Mutations in an antibody Fv designed against a DUF1413 domain-containing protein

The target was a DUF1413 domain-containing protein from Enterobacterales.

Target sequence: MNINLEIDDNLAKNILDASCKSSQSFNEYISSVLENHVSSVMSDENILSIAIKRAEQLAIGSQFILKELISDMWESVESPKSFGRTFKKSSSHIVKHVGVTSSNKALYERYELEGNEYLMHPCTVQIGSTNLP

Starting Fv, numbered sequentially along each chain: VH: QVQLVQSGAEVKKPGASVKVSCKASGYTFTDYNMHWVRQAPGQGLEWIGYIVVRRGTAYYNQKFKNRVTMTRDTSTSTAYMELSRLRSEDTAVYYCARPPVYVAIVGYGMDIWGQGTTLTVSS VL: DIQMTQSPSSLSASVGDRVTITCKASQSFDGMGPYLLNWYQQKPGKAPKLLIYAASKLASGVPSRFSGSGSGTDFTLTISPVQAEDFATYYCQQLFNNQFTFGAGTKLELK

Predicted starting complex, target first:
Amino acid sequence: MNINLEIDDNLAKNILDASCKSSQSFNEYISSVLENHVSSVMSDENILSIAIKRAEQLAIGSQFILKELISDMWESVESPKSFGRTFKKSSSHIVKHVGVTSSNKALYERYELEGNEYLMHPCTVQIGSTNLP
Amino acid sequence: QVQLVQSGAEVKKPGASVKVSCKASGYTFTDYNMHWVRQAPGQGLEWIGYIVVRRGTAYYNQKFKNRVTMTRDTSTSTAYMELSRLRSEDTAVYYCARPPVYVAIVGYGMDIWGQGTTLTVSS
Amino acid sequence: DIQMTQSPSSLSASVGDRVTITCKASQSFDGMGPYLLNWYQQKPGKAPKLLIYAASKLASGVPSRFSGSGSGTDFTLTISPVQAEDFATYYCQQLFNNQFTFGAGTKLELK
């Protein structure tokens, strides 16, 4: 999606300087900064969308704890117990709960379902919008 | 400490098969996946595939899918890679390598490597 | 399907120089790209050694003169200042769609 913004010339110059230091394009740098800002002020709904995207990127068979998967935004989660339950339910197509760690944290495994008996429907697998289950 | 020890060098003729072993020690074998990577003389690194050790399910580079089989024996903490229908182009050093069990945010570094197994395929 | 283009294929440097090695993926990462790329150092006759994971994080015991950056399809390894022990071959590696792909390598040689 393309968005037109009007910003001060000095701010634009400073953003260009920062993007060069990070070896990113102007668009990549701005997108990264906006994503980080939105995460820092976002609802649990938006943080959940990010968690599921990160889980999708994991190699099949990898294990993780939810807090570590989103360690950069975990302190922004308002309702951790409810968040954990919603993650487990919403991510069941790509991860499964496989036990607990020695510190009693839920342990998940990235996996891929063989033979899905459910129809894949946008309403049943929609993630990262205002229409969370 | 944490160690991956591979089987010794192999010399094979074209058309044969080879099975390389990788014995793990110093950690819980079933907690970690195991990768195989090869390097032909004077060439770069080439990923072959990995096995989910806990489950025994393997995922391969499509280049090798019909010629490679990865297995493991959890009772001996040993991973295996078998390559069939060998060609001279398969002459390489073969490494096993272990990534971490818990991934912080999508990063996968293979931080423990075996010593390598040299395979020579010649008539 | 996924290819990594690493450049340059080789370069010469003196101790104390700043060097930059680049790695370009043939496909972009879905918004989380920096987290899927690793850098390795390999010396002749040795197994590779992990330097950088998640595009920018230093592996244990790796000196701070190594740094990684980038996102999307473009990633950079920087060594500054180069030291005598840094003459080696460097590889990038990515995970995308459950495939692990190495770049062709960059040989850093003493000038």
């Amino acid at each position: 999606m393309n968005i037109n913004l009007e910003i001060d010339d000095n701010l634009a110059k400073n953003i260009l300087d920062a993007s060069c230091k990070s070896s990113q394009s102007f668009n990549e740098y701005i997108s990264s900064v906006l994503e980080n800002h939105v995460s820092s002020v976002m609802s649990d709904e938006n943080i959940l969308s990010i968690a599921i995207k990160r889980a999708e990127q994991l190699a099949i068979g990898s294990q993780f704890i939810l807090k570590e998967l989103i360690s950069d935004m975990w302190e922004s989660v308002e309702s951790p117990k409810s968040f954990g339950r919603t993650f487990k339910k919403s991510s069941s197509h790509i991860v499964k709960h496989v036990g607990v760690t020695s510190s009693n944290k839920a342990l998940y495994e990235r996996y891929e379902l063989e033979g899905n008996e459910y129809l894949m429907h946008p309403c049943t697998v929609q993630i990262g919008s205002t229409n969370l289950p | 400490q944490v160690q991956l020890v591979q089987s010794g060098a192999e010399v094979k003729k074209p058309g044969a098969s080879v099975k390389v072993s990788c014995k793990a020690s110093g950690y819980t074998f079933t907690d970690y996946n195991m990768h195989w990577v090869r390097q032909a003389p004077g060439q770069g690194l080439e990923w072959i595939g990995y096995i989910v050790v806990r489950r025994g399910t393997a995922y391969y580079n499509q280049k090798f899918k019909n010629r490679v089989t990865m297995t493991r024996d959890t009772s001996t903490s040993t991973a295996y890679m078998e390559l069939s229908r060998l060609r001279s182009e398969d002459t390489a050093v073969y490494y096993c390598a272990r990534p971490p069990v818990y991934v912080a945010i999508v990063g996968y570094g293979m931080d423990i490597w075996g010593q390598g197994t040299t395979l020579t395929v010649s008539s | 399907d996924i290819q990594m283009t690493q450049s340059p294929s080789s370069l010469s440097a003196s101790v104390g120089d700043r060097v930059t090695i680049t790695c370009k993926a043939s496909q972009s990462f879905d918004g989380m790209g920096p987290y899927l790329l690793n850098w390795y150092q390999q010396k002749p006759g040795k197994a590779p050694k992990l330097l950088i994971y998640a595009a920018s994080k230093l592996a244990s015991g790796v000196p701070s003169r190594f740094s990684g950056s980038g996102s999307g399809t473009d990633f950079t390894l920087t060594i500054s200042p180069v030291q005598a022990e840094d003459f080696a071959t460097y590889y990038c590696q990515q995970l995308f769609n459950n495939q692990f792909t190495f770049g062709a390598g960059t040989k850093l040689e003493l000038k």

Every structure and binding effect described here was predicted by computation, and none was measured.

Trial 1. VH Y102H and VL L36Y were made together in the starting design, where VH Y102 lay against target L107 and VL L36 against target Q57. The pair yielded a binder predicted to be equivalent to the start, which remained the working design. VH H102 contacted target I65, while VL Y36 touched target Q57 and L58 and hydrogen-bonded to the target R54 backbone. VL Y35 also gained hydrogen bonds to target R54 and D72. The contacts did not explain why these additions brought no net benefit.

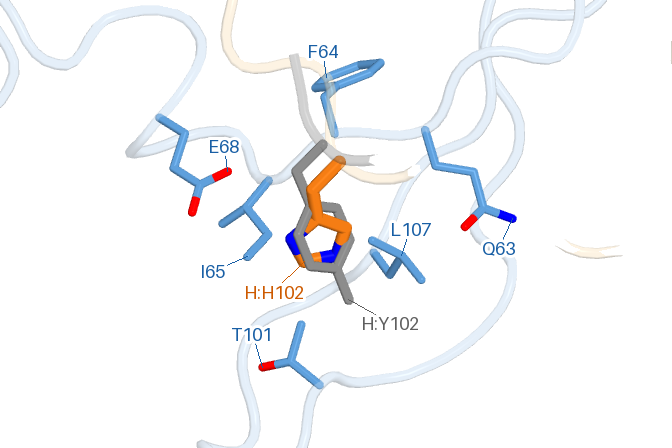
VH Y102H near target Q63, I65 and L107, with the old side chain gray, the new one orange and target residues blue. Here and below, any dashes link polar atoms that lie close in one sampled model; the discussion ignores those that don't recur across predictions.

Trial 2. VH I105D was combined with VL M32F. The isoleucine had rested on target R54 and L69, and the methionine on target I50. With these mutations the complex was predicted to be more stable, and both entered the working design. VH D105 hydrogen-bonded to target S71, while VL F32 kept the contact with target I50 and bonded through its own backbone to target R54. Either the new polar contacts or a rigid ring against the target helix may have helped, but the mutations were not tested separately.

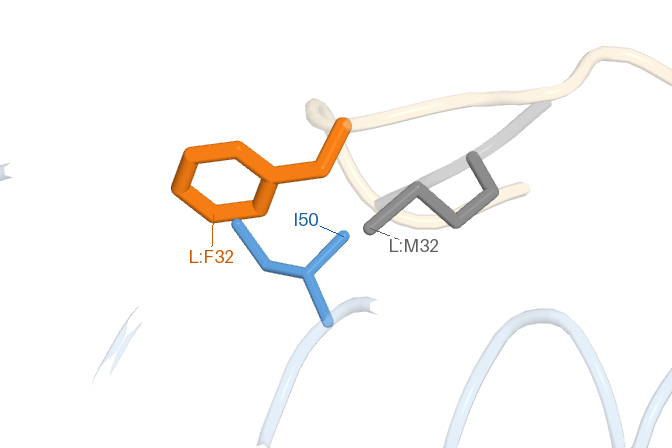
VL M32F beside target I50, with the old binder laid onto the new pose.

Trial 3. VH Y102M/Y108N replaced two CDR-H3 tyrosines. VH Y102 had contacted target Q63 and L107. VH Y108 had covered target L58, A59 and S62, hydrogen-bonding to the serine and to the alanine backbone. Predicted affinity showed no real departure from the working design, and the pair was set aside. In a shifted pose, VH M102 only grazed target Q63, VH N108 had no lasting contact, and VH V103 lost its backbone hydrogen bond with target Q63. A new contact between VH V106 and target L58 may have offset part of these losses.

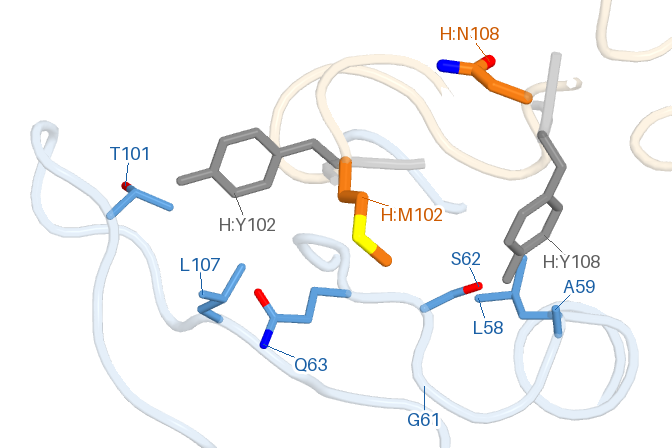
VH Y102M/Y108N with target L58, A59, S62, Q63 and L107.

Trial 4. VH A104K put a lysine where alanine had been in marginal contact with target E68. Given this mutation, the Fv was expected to bind about as before, so the alanine stayed. The pose moved, but the lysine likewise only brushed target E68. No salt bridge formed, suggesting that proximity to an opposite charge was not enough.

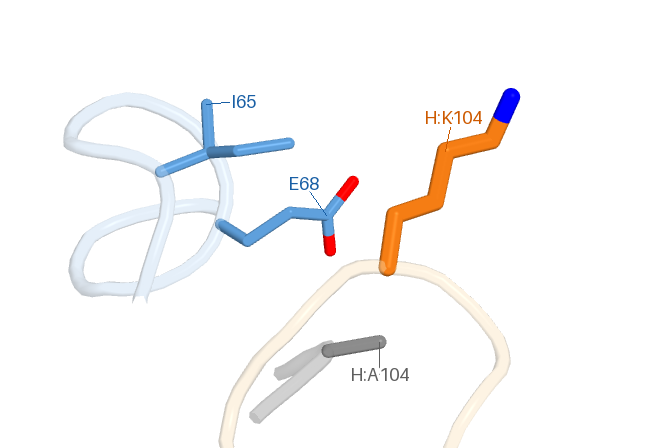
VH A104K near target I65 and E68.

Trial 5. VL F32Y/F100E changed the rings that contacted target I50 and A59, respectively. The pair was predicted to disfavor complex formation and was dropped. VL Y32 preserved the contacts of the phenylalanine, whereas VL E100 made no persistent contact. The pose shifted, and VH Y108 also stopped packing against target A59. Replacing nonpolar cover for that alanine with a carboxylate was the more plausible cause, although neither mutation was isolated.

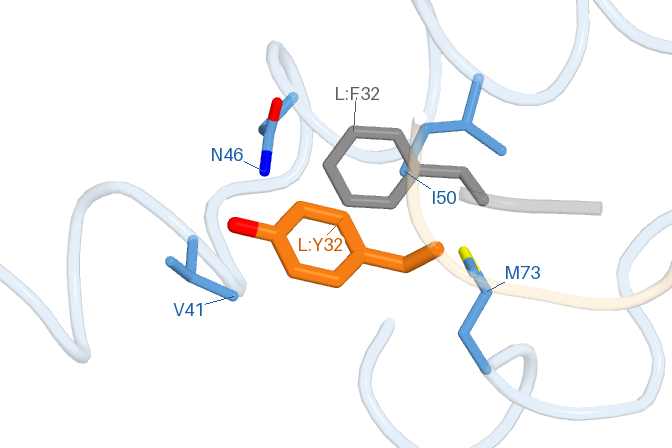
VL F32Y among target V41, N46, I50 and M73.

Trial 6. VH Y50F removed the hydroxyl from a CDR-H2 tyrosine that lay against target I60 and hydrogen-bonded to its backbone. The prediction classed the mutant as affinity-reducing, and the tyrosine was retained. In the altered pose, VH F50 made only glancing contact with target A59 and I60. The hydroxyl had probably anchored the ring to this target loop through a bond that phenylalanine could not form.

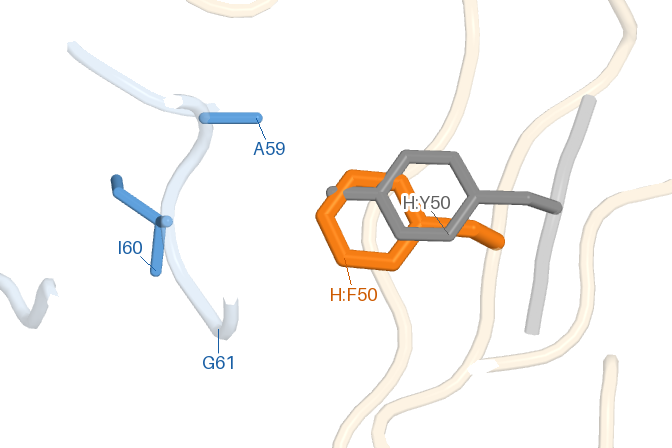
VH Y50F beside target A59, I60 and G61.

Trial 7. VH R55Y replaced a CDR-H2 arginine that formed a salt bridge with target E109 but sat near the like charge of target K96. The mutation yielded a binder modelled as equivalent to the working design and was not kept. VH Y55 lay against target E109 and hydrogen-bonded to it, and the shifted pose brought VL F32 onto target Q57. These contacts and the relief of charge repulsion may have balanced the lost salt bridge.

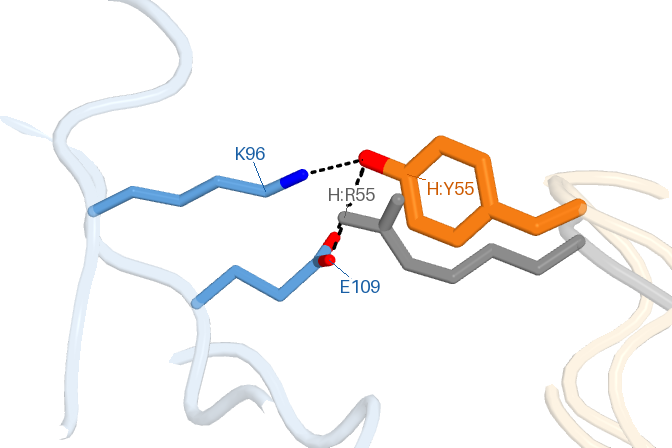
VH R55Y with target K96 and E109.

Trial 8. VH Y102L exchanged the ring contacting target Q63 and L107 for a branched aliphatic side chain. With leucine in place, the complex was computed to be about as stable as before, and the working design was unchanged. VH L102 settled against target Q63 and F64. Together with the histidine and methionine variants, this suggested that other sizeable side chains could stand in for the tyrosine.

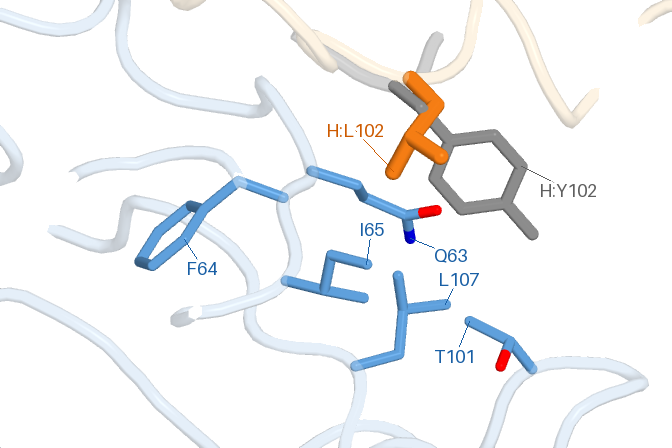
VH Y102L near target Q63, F64 and L107.

Trial 9. VL L95V shortened a CDR-L3 side chain that rested on target A59. Predicted affinity declined from that of the working design, so the leucine stayed. VL V95 merely skimmed target Q57, and the pose changed, with VH Y59 gaining contact with target E112. Valine, though also hydrophobic, probably lacked the reach to cover target A59.

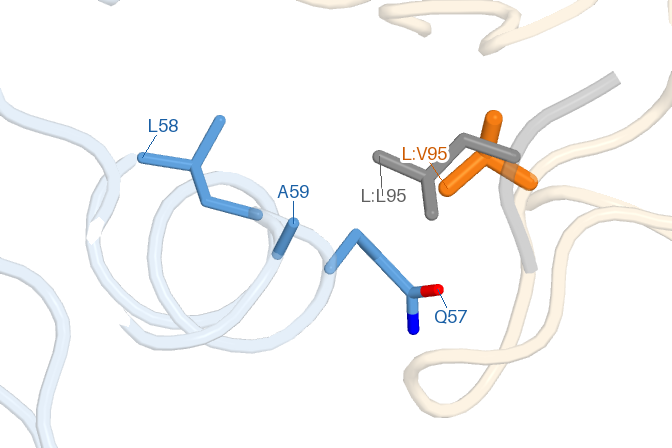
VL L95V beside target Q57, L58 and A59.

Trial 10. VH R54S replaced a CDR-H2 arginine that had formed a salt bridge with target E109 in the starting design but now only grazed target Q63. Given the serine, the Fv was expected to bind better, and the mutation joined the working design. VH S54 itself held no stable contact. As the pose shifted, VH Y102 gained packing against target F64 and a hydrogen bond to target E68, and VL F32 reached target Q57, while VH Y50 lost its packing against target I60. The benefit was probably indirect, with removal of a bulky, little-used charged group letting the Fv seat differently.

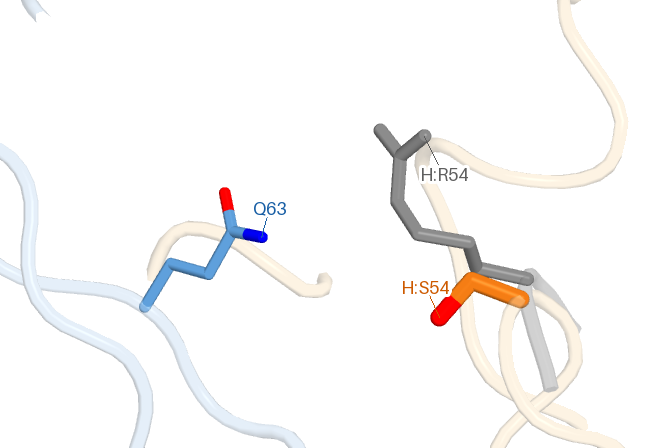
VH R54S near target Q63.

Trial 11. VH V101G removed the side chain of a CDR-H3 residue that lay against target Q63 and shared a backbone-to-backbone hydrogen bond with it. The mutation was predicted to disfavor complex formation and was not adopted. VH G101 scarcely reached target Q63, VH Y102 lost its bond to target E68, and VH V103 came away from target S62. Glycine probably both removed packing and loosened the stretch of loop that paired with the target strand.

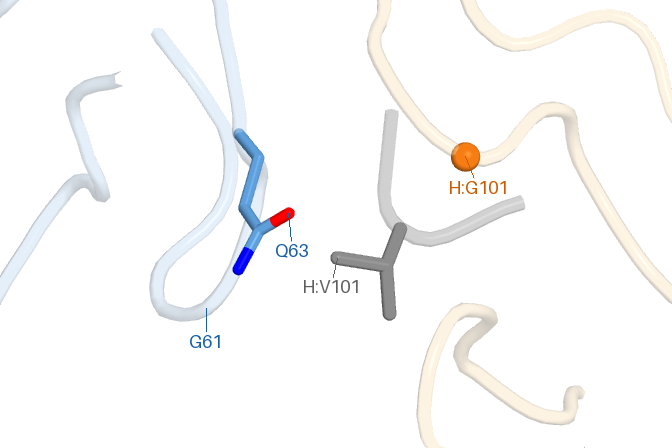
VH V101G with target G61 and Q63.

Trial 12. VH V101D placed a carboxylate at the same position, where valine packed and paired with target Q63. The prediction classed this mutant as strongly affinity-reducing, and it was discarded. VH D101 kept no lasting contact, and the pose shifted. The neighboring losses seen with glycine recurred, and VH V103 also lost its backbone bond with target Q63. The cost of burying an unpartnered charge may have driven the loop off the strand.

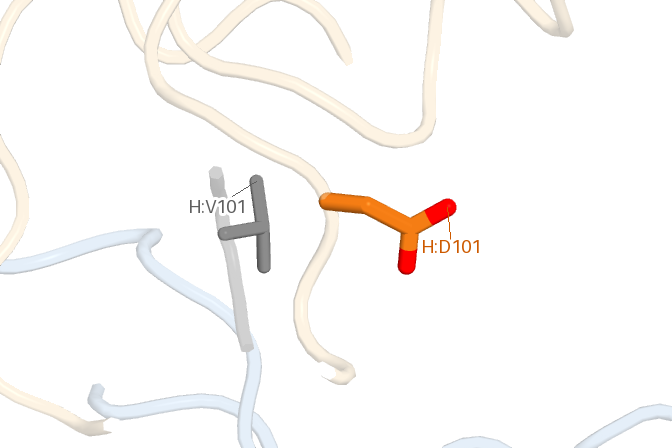
VH V101D, with the old binder laid onto the new pose and no target residue close enough to be drawn.

Trial 13. VH P99S/Y108N changed a proline with no regular target contact and the tyrosine that packed and hydrogen-bonded across target L58, A59 and S62. Applied to the working design, the pair yielded a binder predicted to be tighter and was carried forward. VH S99 held no contact either, and VH N108 only brushed the tyrosine's former partners. In the new pose, VL F32 moved from target R54, Q57 and L58 onto target I50, and VL Y35 came to lie against target R54. The local contacts did not explain the gain, which may have reflected a change in CDR-H3 shape. VH Y108N had also appeared in the neutral pair of trial 3, but in a different background, so neither mutation could be credited alone.

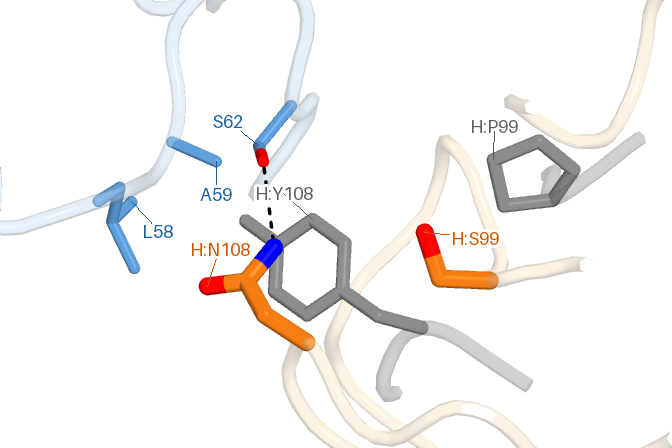
VH P99S/Y108N with target L58, A59 and S62.

Trial 14. VH Y102A truncated the tyrosine that now contacted target F64 and L107 and hydrogen-bonded to target E68. With alanine there, the complex was computed to be less stable, and the tyrosine was kept. VH A102 made only faint contact with target Q63, and the pose shifted, with VL G33 and P34 replacing VL Y35 at target R54. Since histidine, methionine and leucine had been tolerated in earlier backgrounds, insufficient bulk was the likely cause, perhaps compounded by the lost hydrogen bond.

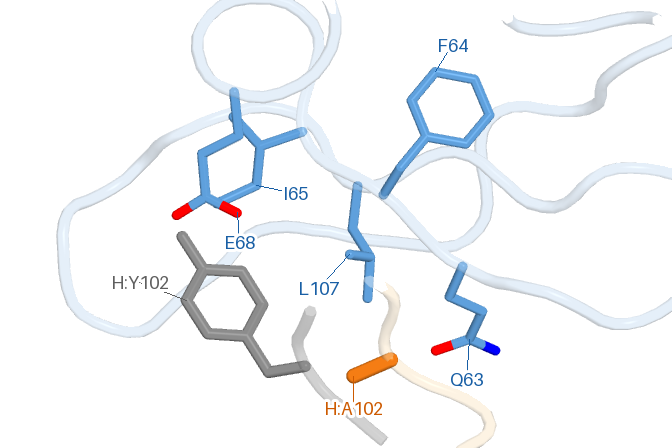
VH Y102A near target Q63, F64, E68 and L107.

Trial 15. VL D30M replaced a CDR-L1 aspartate that formed a salt bridge with target K53. Predicted affinity stayed about level with the working design, and the mutation was not retained. VL M30 hardly touched target K53, and VL P34 took over from VL Y35 against target R54. The salt bridge apparently contributed little on balance, as is common for charge pairs exposed to water.

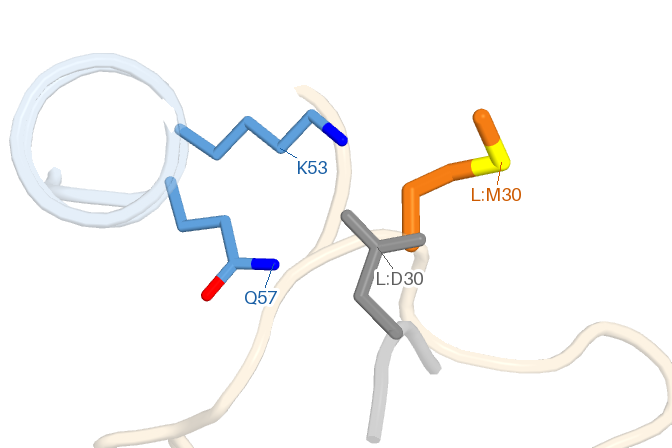
VL D30M beside target K53 and Q57.

The best design overall was the working design established in trial 13, carrying VH R54S/P99S/I105D/Y108N and VL M32F. It was predicted to bind far better than the start, and its interface was modelled with confidence.

Final sequence: VH: QVQLVQSGAEVKKPGASVKVSCKASGYTFTDYNMHWVRQAPGQGLEWIGYIVVSRGTAYYNQKFKNRVTMTRDTSTSTAYMELSRLRSEDTAVYYCARSPVYVADVGNGMDIWGQGTTLTVSS VL: DIQMTQSPSSLSASVGDRVTITCKASQSFDGFGPYLLNWYQQKPGKAPKLLIYAASKLASGVPSRFSGSGSGTDFTLTISPVQAEDFATYYCQQLFNNQFTFGAGTKLELK

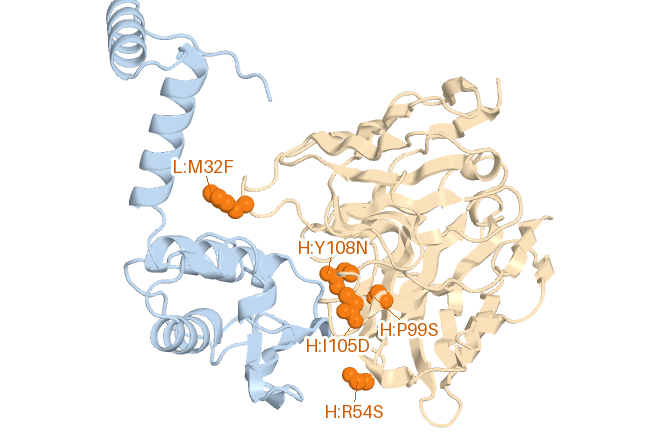
The whole final complex, with the target pale blue, the binder pale orange and side chains that differ from the start shown as orange spheres.

The predictions favored a binder that gripped the target loop at L58 to I60 and paired with the adjoining strand at target Q63. On the loop, they preferred tyrosine at VH 50, apparently for its hydrogen bond to the target I60 backbone, which VL N98 also engaged. They also favored nonpolar side chains long enough to cover target A59: leucine at VL 95 and, less certainly, phenylalanine at VL 100. Along the strand, VH V101 and V103 supplied the backbone pairing, with valine preferred at VH 101 and a sizeable side chain at VH 102. On the target helix, VL F32 lay against target I50, although its contribution was never isolated.

A small polar residue was favored over arginine at VH 54, and the ring at VH 108 appeared dispensable. The salt bridges of VH R55 and VL D30 could each be given up with little predicted effect. The changes that the predictions argued against were loss of the VH 50 hydroxyl, shortening of VL 95, alanine at VH 102, probably a carboxylate at VL 100, and glycine or, above all, aspartate at VH 101.